# Side-chain changes in a minibinder against a Bacillaceae GNAT acetyltransferase

The starting design is a 66-residue minibinder that lays two helices against a GNAT acetyltransferase domain-containing protein from Bacillaceae.

Target sequence: MKNIESNSYVDFLDIRDYAIAGQIFSLQQSAYQVEAKLIGTQKIPPLMETLEQLMDCGETFLGYYEQEELIGALSYKRKGGEVDIYRMMVNPDHFRKGIAKNLLYDLERRHGDVKQILISTGAQNLPAVKLYEKLGFIVIGDTVVCEGLILSRFLKIKG

Starting design: MSPGLTPKEQYEELAEELKRFMAANAQVFMDELGPGAPPEMEESFVRQLKIAKALYEELQELIAKS

Backbone model:
Amino acid sequence: MKNIESNSYVDFLDIRDYAIAGQIFSLQQSAYQVEAKLIGTQKIPPLMETLEQLMDCGETFLGYYEQEELIGALSYKRKGGEVDIYRMMVNPDHFRKGIAKNLLYDLERRHGDVKQILISTGAQNLPAVKLYEKLGFIVIGDTVVCEGLILSRFLKIKG
Amino acid sequence: MSPGLTPKEQYEELAEELKRFMAANAQVFMDELGPGAPPEMEESFVRQLKIAKALYEELQELIAKS
């Protein structure tokens, strides 16, 4: 009974619909400002993207709604039996509510026929690494991009 | 590393992966820890983001020249 008051859910977003794309674009601007402030520049790919480029990106979007407000989104591409995550956006006023986790869980639930889900993260991004391991992902390889940046590839086998 | 890729295609593949790192990884970091992250952990993550951005920009220049 008390859980009904959360009014939260995840659903597909039609990125080709201007009104929906506008909501995602607004969320994108808010979410990636956090990164921009941390590194001292607005010149990061998600903030340099136009609405038209976002609408034409070819990615599939899931949106997290709370009280009818879009406060999180995830995008991915599916190639055969694999899913690759491209974006994660969380409204900064709603950090630490498990939104990223719920988006990933919903992605897995909707794609029960997918054999493999692949996610990359920095090997030293311990919160992300811990989340992926908690969700059943296993590290399958590291790529040393350069000194100071190692990307870890995580795999979850479904089925 | 994908076999059979030209140098330009290799740059494009790495640039795309760095773009995905910048577009997803920080948000997972912030959603899991929020503003109260330990300073050493945040500093390490900021360094990773700066490196990814710098390399992404260099790769874009290399792709444009290819």

Helix 1 makes most of the contacts. Binder F21 rests against target L149 and L151, N25 hydrogen-bonds to target T121, Q27 reaches the backbone of target A31 and V90, and D31 bonds to the backbone of target R96, I99 and A100. Helix 2 covers target L38, I39 and the following loop.

The structures are computed, and each gain or loss in binding is a prediction rather than a measurement. Every candidate is built on the best design so far, the incumbent, and compared with it. All changes are in the binder.

## E17→F/S44→T

With E17→F/S44→T, the predicted effect is neutral. F17 settles against target L151, which the glutamate only grazes, while position 44 stays at the fringe of target Q124. The added hydrophobic contact brings no evident benefit, and the start remains the incumbent.

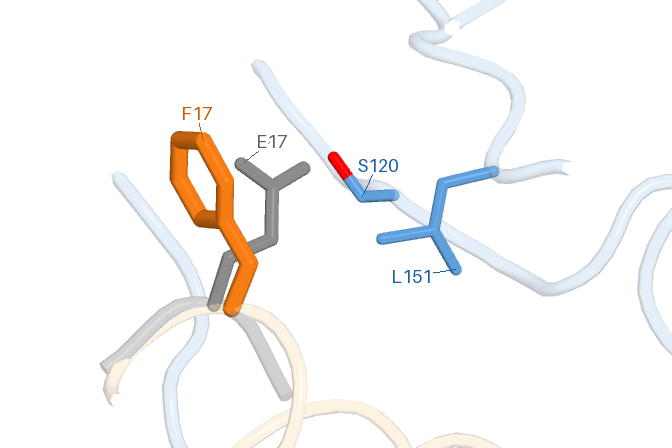
E17→F beside target S120 and L151, with the old side chain gray, the new one orange and target residues blue. Dashes in these pictures mark polar contacts in a single prediction; the discussion ignores those that don't recur across predictions.

## L14→D/F21→Y

L14→D/F21→Y makes no appreciable predicted difference and is not kept. D14 gives up the leucine's contact with target V145, while Y21 occupies the phenylalanine's site among target T121, G122, L149 and L151. That site appears to accept either ring.

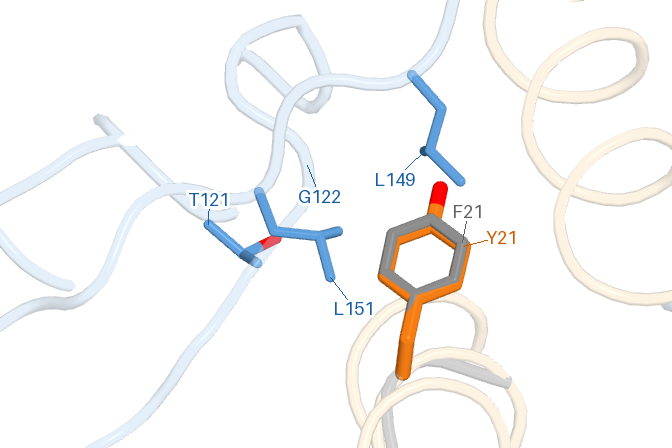
F21→Y among target T121, G122, L149 and L151.

## M22→Y/Q48→V

The predicted effect of M22→Y/Q48→V is negative. Y22 spreads beyond the methionine's partner, target P45, to I44 and P46, but V48 loosens the contact with target L149. Binder A23 and K53 also stop resting on target Y32 and I44, respectively. The bulkier ring may disturb its neighbours, though either change could be responsible.

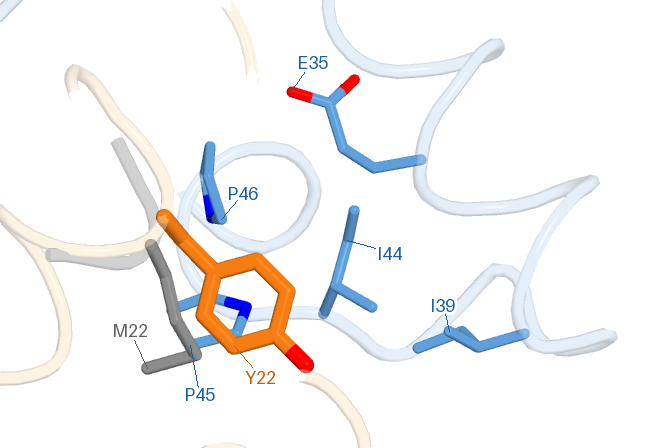
M22→Y beside target I44, P45 and P46.

## F21→R/D31→Y

For F21→R/D31→Y, the predicted effect is strongly negative. R21 leaves the phenylalanine's hydrophobic site for a salt bridge with target D84, close to the like charge of R153. Y31 leans on target V34 and F95, losing the aspartate's bonds to the backbone of R96, I99 and A100. Both losses are plausible causes.

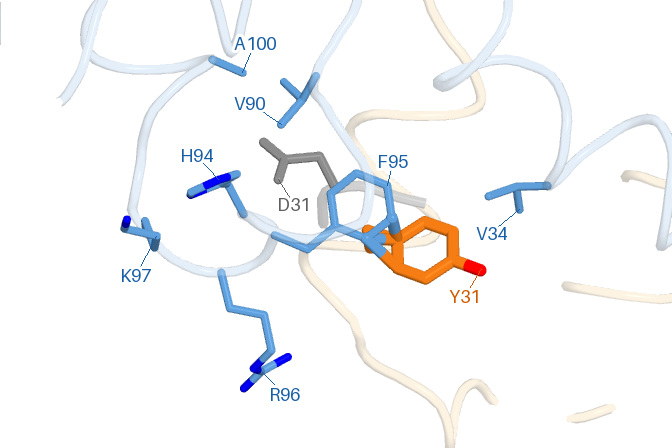
D31→Y with target V34, V90, F95, R96 and A100.

## R20→V/S44→N

R20→V/S44→N is predicted to be neutral, so the start stays. V20 still touches target Y86 but sheds both the salt bridge to D84 and the like-charge approach to R153, which now pairs with binder E17. These effects may cancel. Position 44 remains marginal.

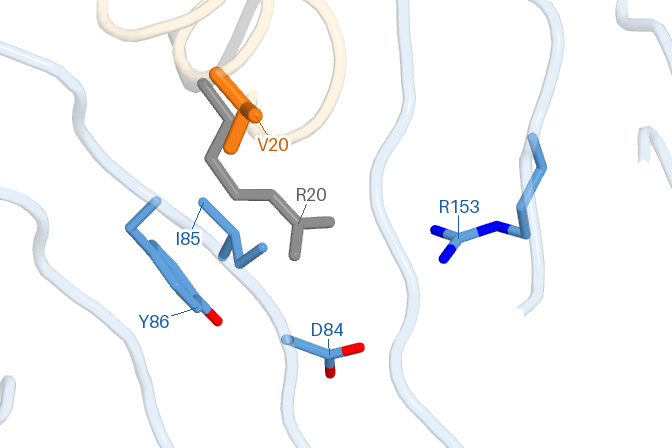
R20→V near target D84, I85, Y86 and R153.

## E17→M/F45→L

E17→M/F45→L has a positive predicted effect and becomes the incumbent. M17 lies against target T143 and L151, where the glutamate makes little contact. L45 loses the ring's contact with target N125 and only brushes L38. Binder R20 and N25 gain bonds to the backbone of target I85 and G122, respectively.

A flexible nonpolar chain may suit this strand surface. However, F17 also reaches L151 without a gain, so the smaller residue at 45 could matter as much.

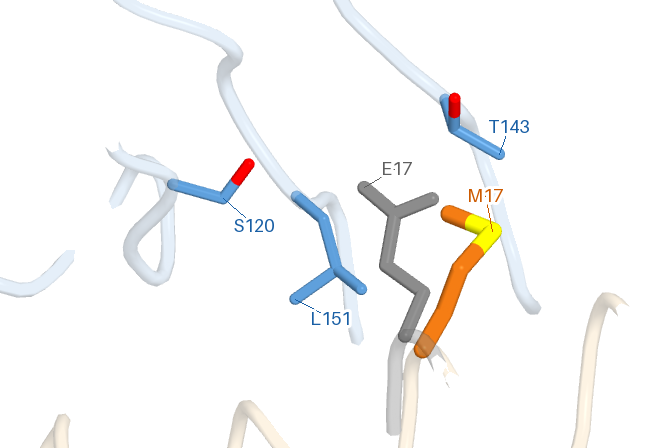
E17→M beside target S120, T143 and L151.

## A23→E/Q27→D

With A23→E/Q27→D, the predicted effect is negative. E23 keeps the alanine's backbone bonds but brings its charge close to target E49. D27 retains the bond to target V90 while losing the glutamine's bonds to A31 and E35. Acids probably fit poorly in this already acidic neighbourhood.

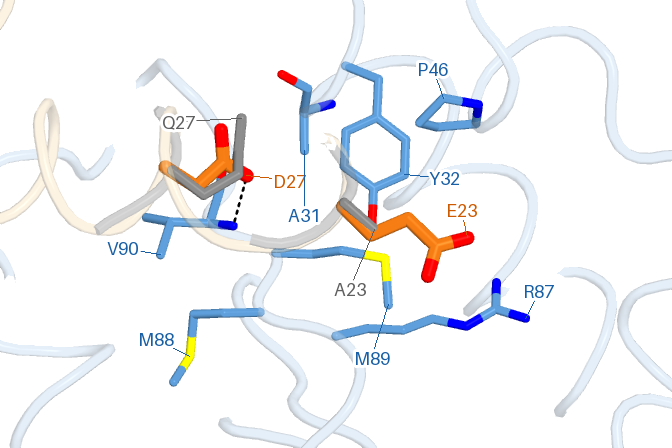
Q27→D and A23→E with target A31, Y32, R87, M88 and V90.

## E32→M/V46→M

E32→M/V46→M also comes out negative in the prediction. M32 touches target P127 and L131 just as the glutamate does, and M46 keeps the valine's contact with target L38. Binder L45 gains contact with L38 as binder M30 loses it. These small shifts do not explain the result.

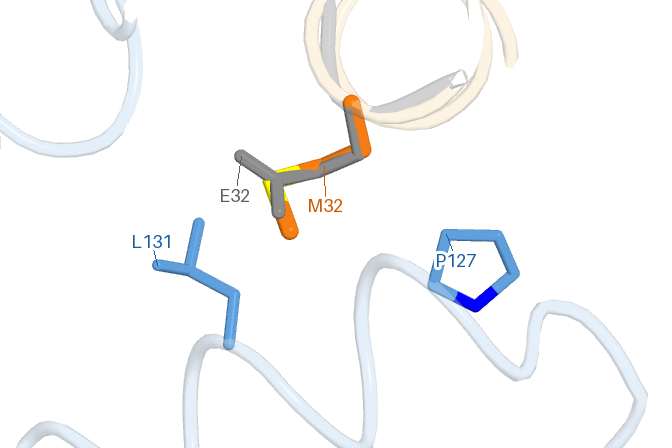
E32→M against target P127 and L131.

## D31→E/E32→D

The predicted effect of D31→E/E32→D is large and negative. E31 still bonds to the target backbone, but along R96 to I99 and no longer at A100. D32 gains a backbone bond to target R96 but lets go of P127 and L131, and binder Q27 loses target E35. Net charge is unchanged, which suggests that side-chain length matters here.

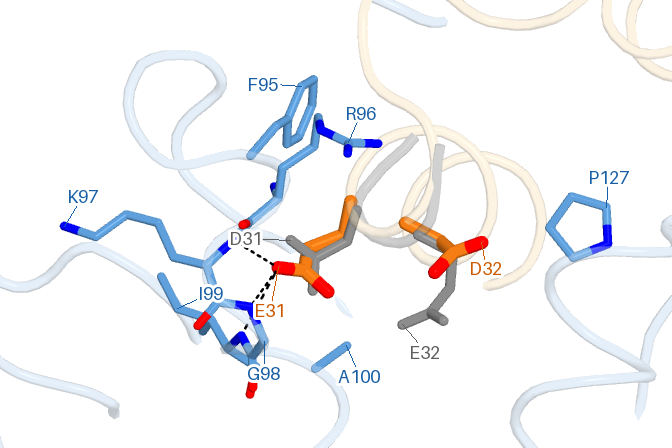
D31→E and E32→D with target F95 through A100 and P127.

## M41→Y/Y56→N

M41→Y/Y56→N gives a negative predicted effect. Position 41 only skims target L126 with either residue, while N56 largely loses the tyrosine's contact with target P45. Aromatic rings sit well on proline, so that loss may contribute, as may the looser fit of binder N25 and F29 against target N125.

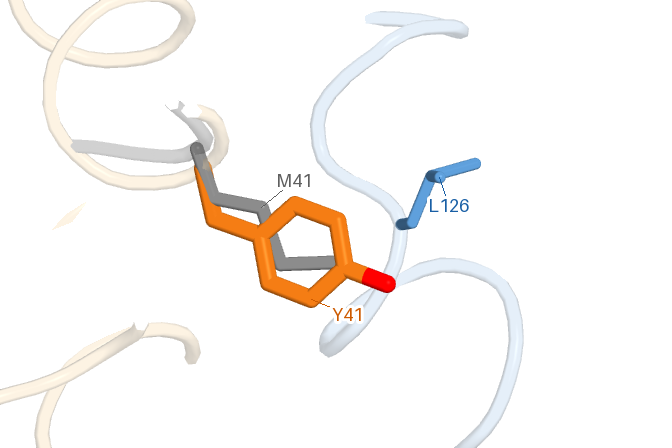
M41→Y near target L126.

## N25→D/Q27→N

For N25→D/Q27→N the predicted effect is positive, and both changes join M17 and L45 in the incumbent. D25 preserves the asparagine's hydrogen bonds to target T121, G122 and N125. The shorter N27 gives up target A31, Y32 and E35 and bonds to the backbone of M88 as well as V90.

A carboxylate may accept the bonds at 25 better than an amide does, but this candidate cannot separate the two changes.

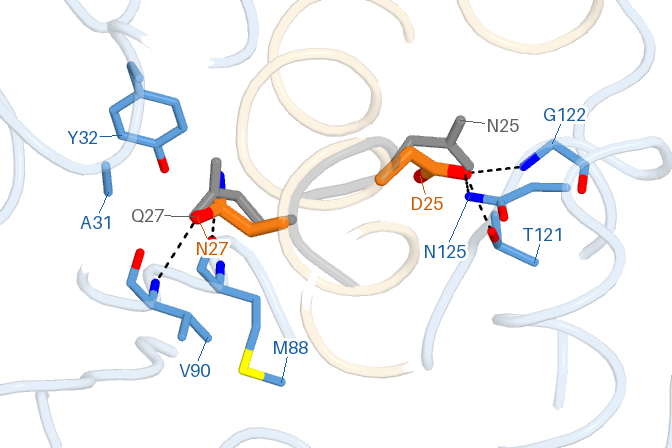
Q27→N and N25→D with target M88, V90, T121, G122 and N125.

## L33→E/E42→K

L33→E/E42→K leaves predicted binding about level and is set aside. Position 33 still meets target P127 and position 42 still meets L38, although binder E32 slips off P127. Tolerance of a new charge and a reversed one suggests fairly exposed positions.

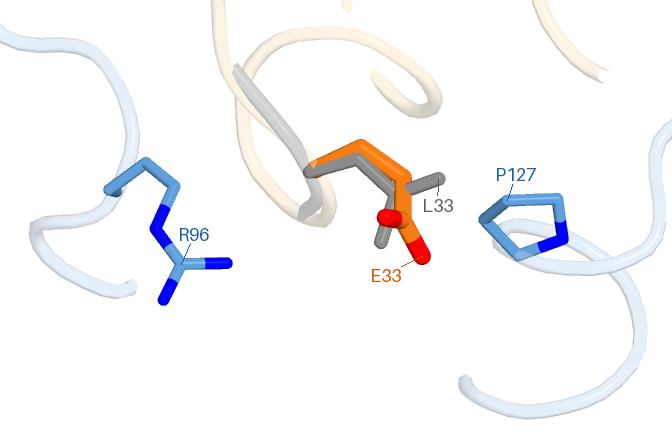
L33→E beside target R96 and P127.

## A26→M/E57→A

The predicted effect of A26→M/E57→A is neutral, and the incumbent stands. M26 adds target L38 to the alanine's contact with E35, while A57 drops a faint contact with target K43. There appears to be room at 26, with no clear reward for filling it.

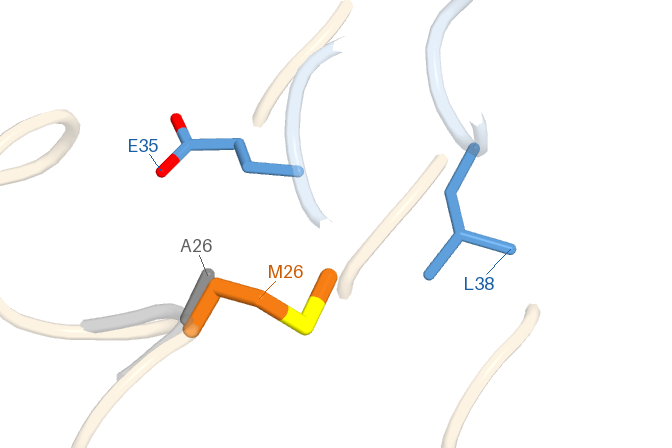
A26→M beside target E35 and L38.

## M22→V/D31→I

M22→V/D31→I has a sharply negative predicted effect. V22 shifts from target P45 to P46. I31 keeps its main-chain bond to target R96 and nestles against M88, M89, V90 and F95, while binder N27 loses its packing against M88 and M89. Isoleucine cannot replace the aspartate's side-chain hydrogen bonds, a likely reason for the drop.

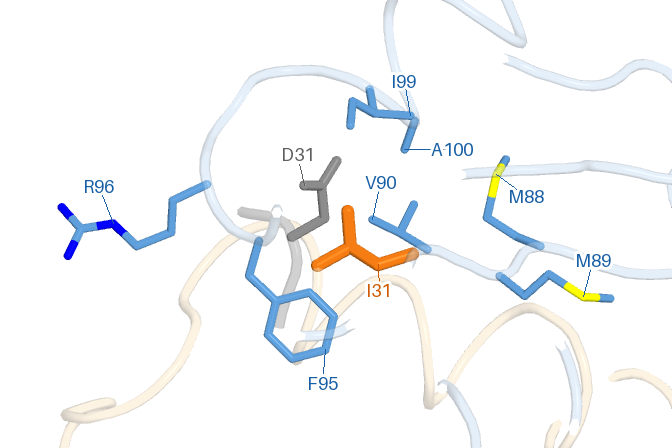
D31→I among target M88, M89, V90, F95, R96, I99 and A100.

## L14→M/D25→N

With L14→M/D25→N, the predicted effect is negative. M14 has only glancing contact with target V145, where the leucine sits firmly. N25 keeps the aspartate's bonding partners, but binder N27 loses its bond to target M88. This fits a preference for the charged residue at 25, although M14 may share the blame.

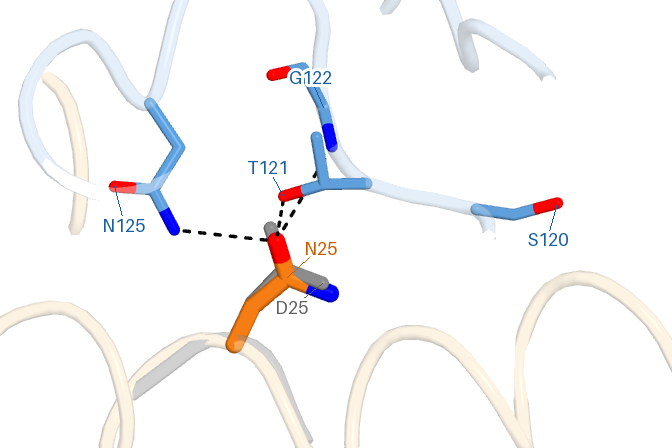
D25→N with target S120, T121, G122 and N125.

## L33→E/K53→Q

No real change is predicted for L33→E/K53→Q, so neither is carried forward. E33 stays on target P127 and adds a backbone bond to R96. Q53 keeps the lysine's contact with target T41, reaches I39 and bonds to the backbone of K43. Such peripheral bonds may merely replace bonds to water.

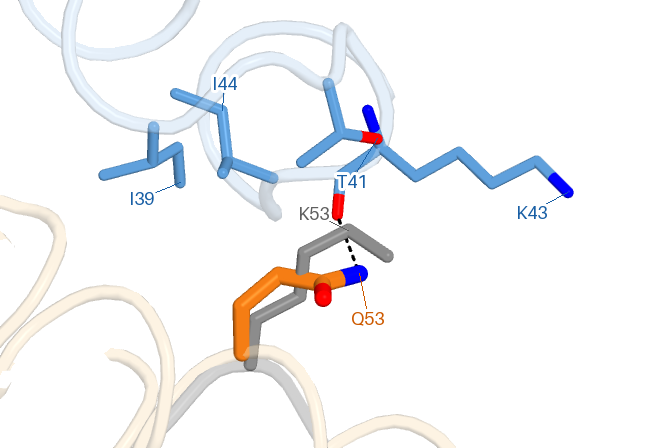
K53→Q beside target I39, T41, K43 and I44.

## D25→Y/K53→V

The predicted effect of D25→Y/K53→V is strongly negative. Y25 lies against target G122 and N125 without the aspartate's side-chain hydrogen bonds, and binder N27 detaches from target M88. V53 mostly withdraws from target T41 and K43. A large ring in a compact polar site is the likelier problem, though it is not tested alone.

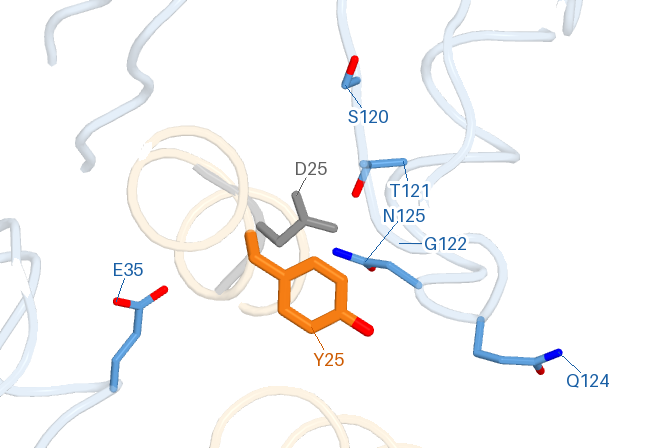
D25→Y with target T121, G122, Q124 and N125.

## N27→G/K53→R

N27→G/K53→R has a neutral predicted effect, leaving the incumbent in place. G27 loses the asparagine's bonds to target M88 and V90, while R53 adds target I44 to the lysine's T41 and K43. Either the bonds at 27 contribute little or the arginine compensates.

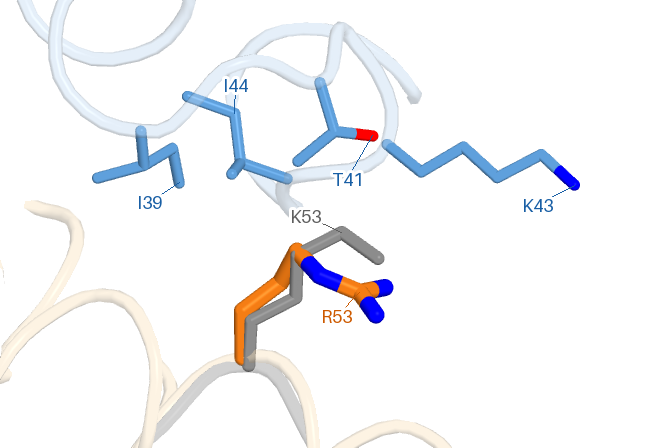
K53→R beside target I39, T41, K43 and I44.

## E17→M/N25→D/Q27→N/F45→L

The best design overall combines these four changes. Its predicted effect relative to the start is strongly positive, and its interface is modelled with confidence.

Final design: MSPGLTPKEQYEELAEMLKRFMAADANVFMDELGPGAPPEMEESLVRQLKIAKALYEELQELIAKS

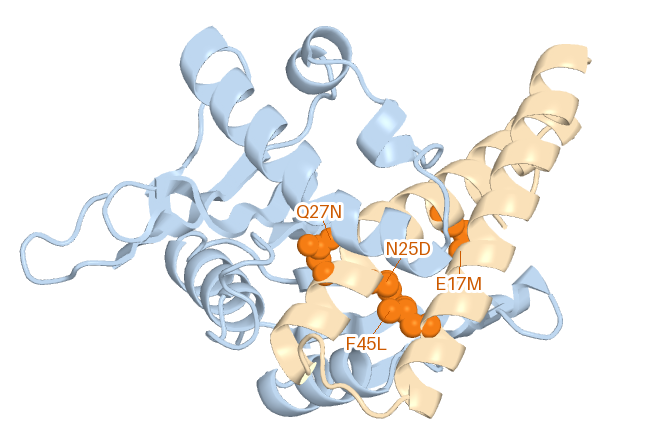
The final complex, with the target pale blue, the binder pale orange and side chains that differ from the start as orange spheres.

## What this target wants from a binder

Because the changes come in pairs, preferences at single positions are inferences. The predictions most clearly favor aspartates at binder positions 31 and 25. D31 engages the backbone of target R96, I99 and A100, and every candidate replacing it fares far worse, even with glutamate. D25 engages target T121, G122 and N125, where candidates with asparagine or tyrosine do less well.

Around these anchors, the predictions favor an aromatic ring at 21 against target L149 and L151, the pairing of M17 with L45, and keeping M22 and Y56 on target P45. A small uncharged residue suits 27, and glutamate is the safest choice at 32. Binder positions 20, 26, 33, 42, 44 and 57 tolerate the replacements tried, and 53 accepts long polar side chains.

The predictions argue against bulk at 25 or 31, arginine at 21, and paired acids at 23 and 27 near target E49 and E35. They favor preserving the short polar side chains that fit the target backbone over adding contacts at the rim.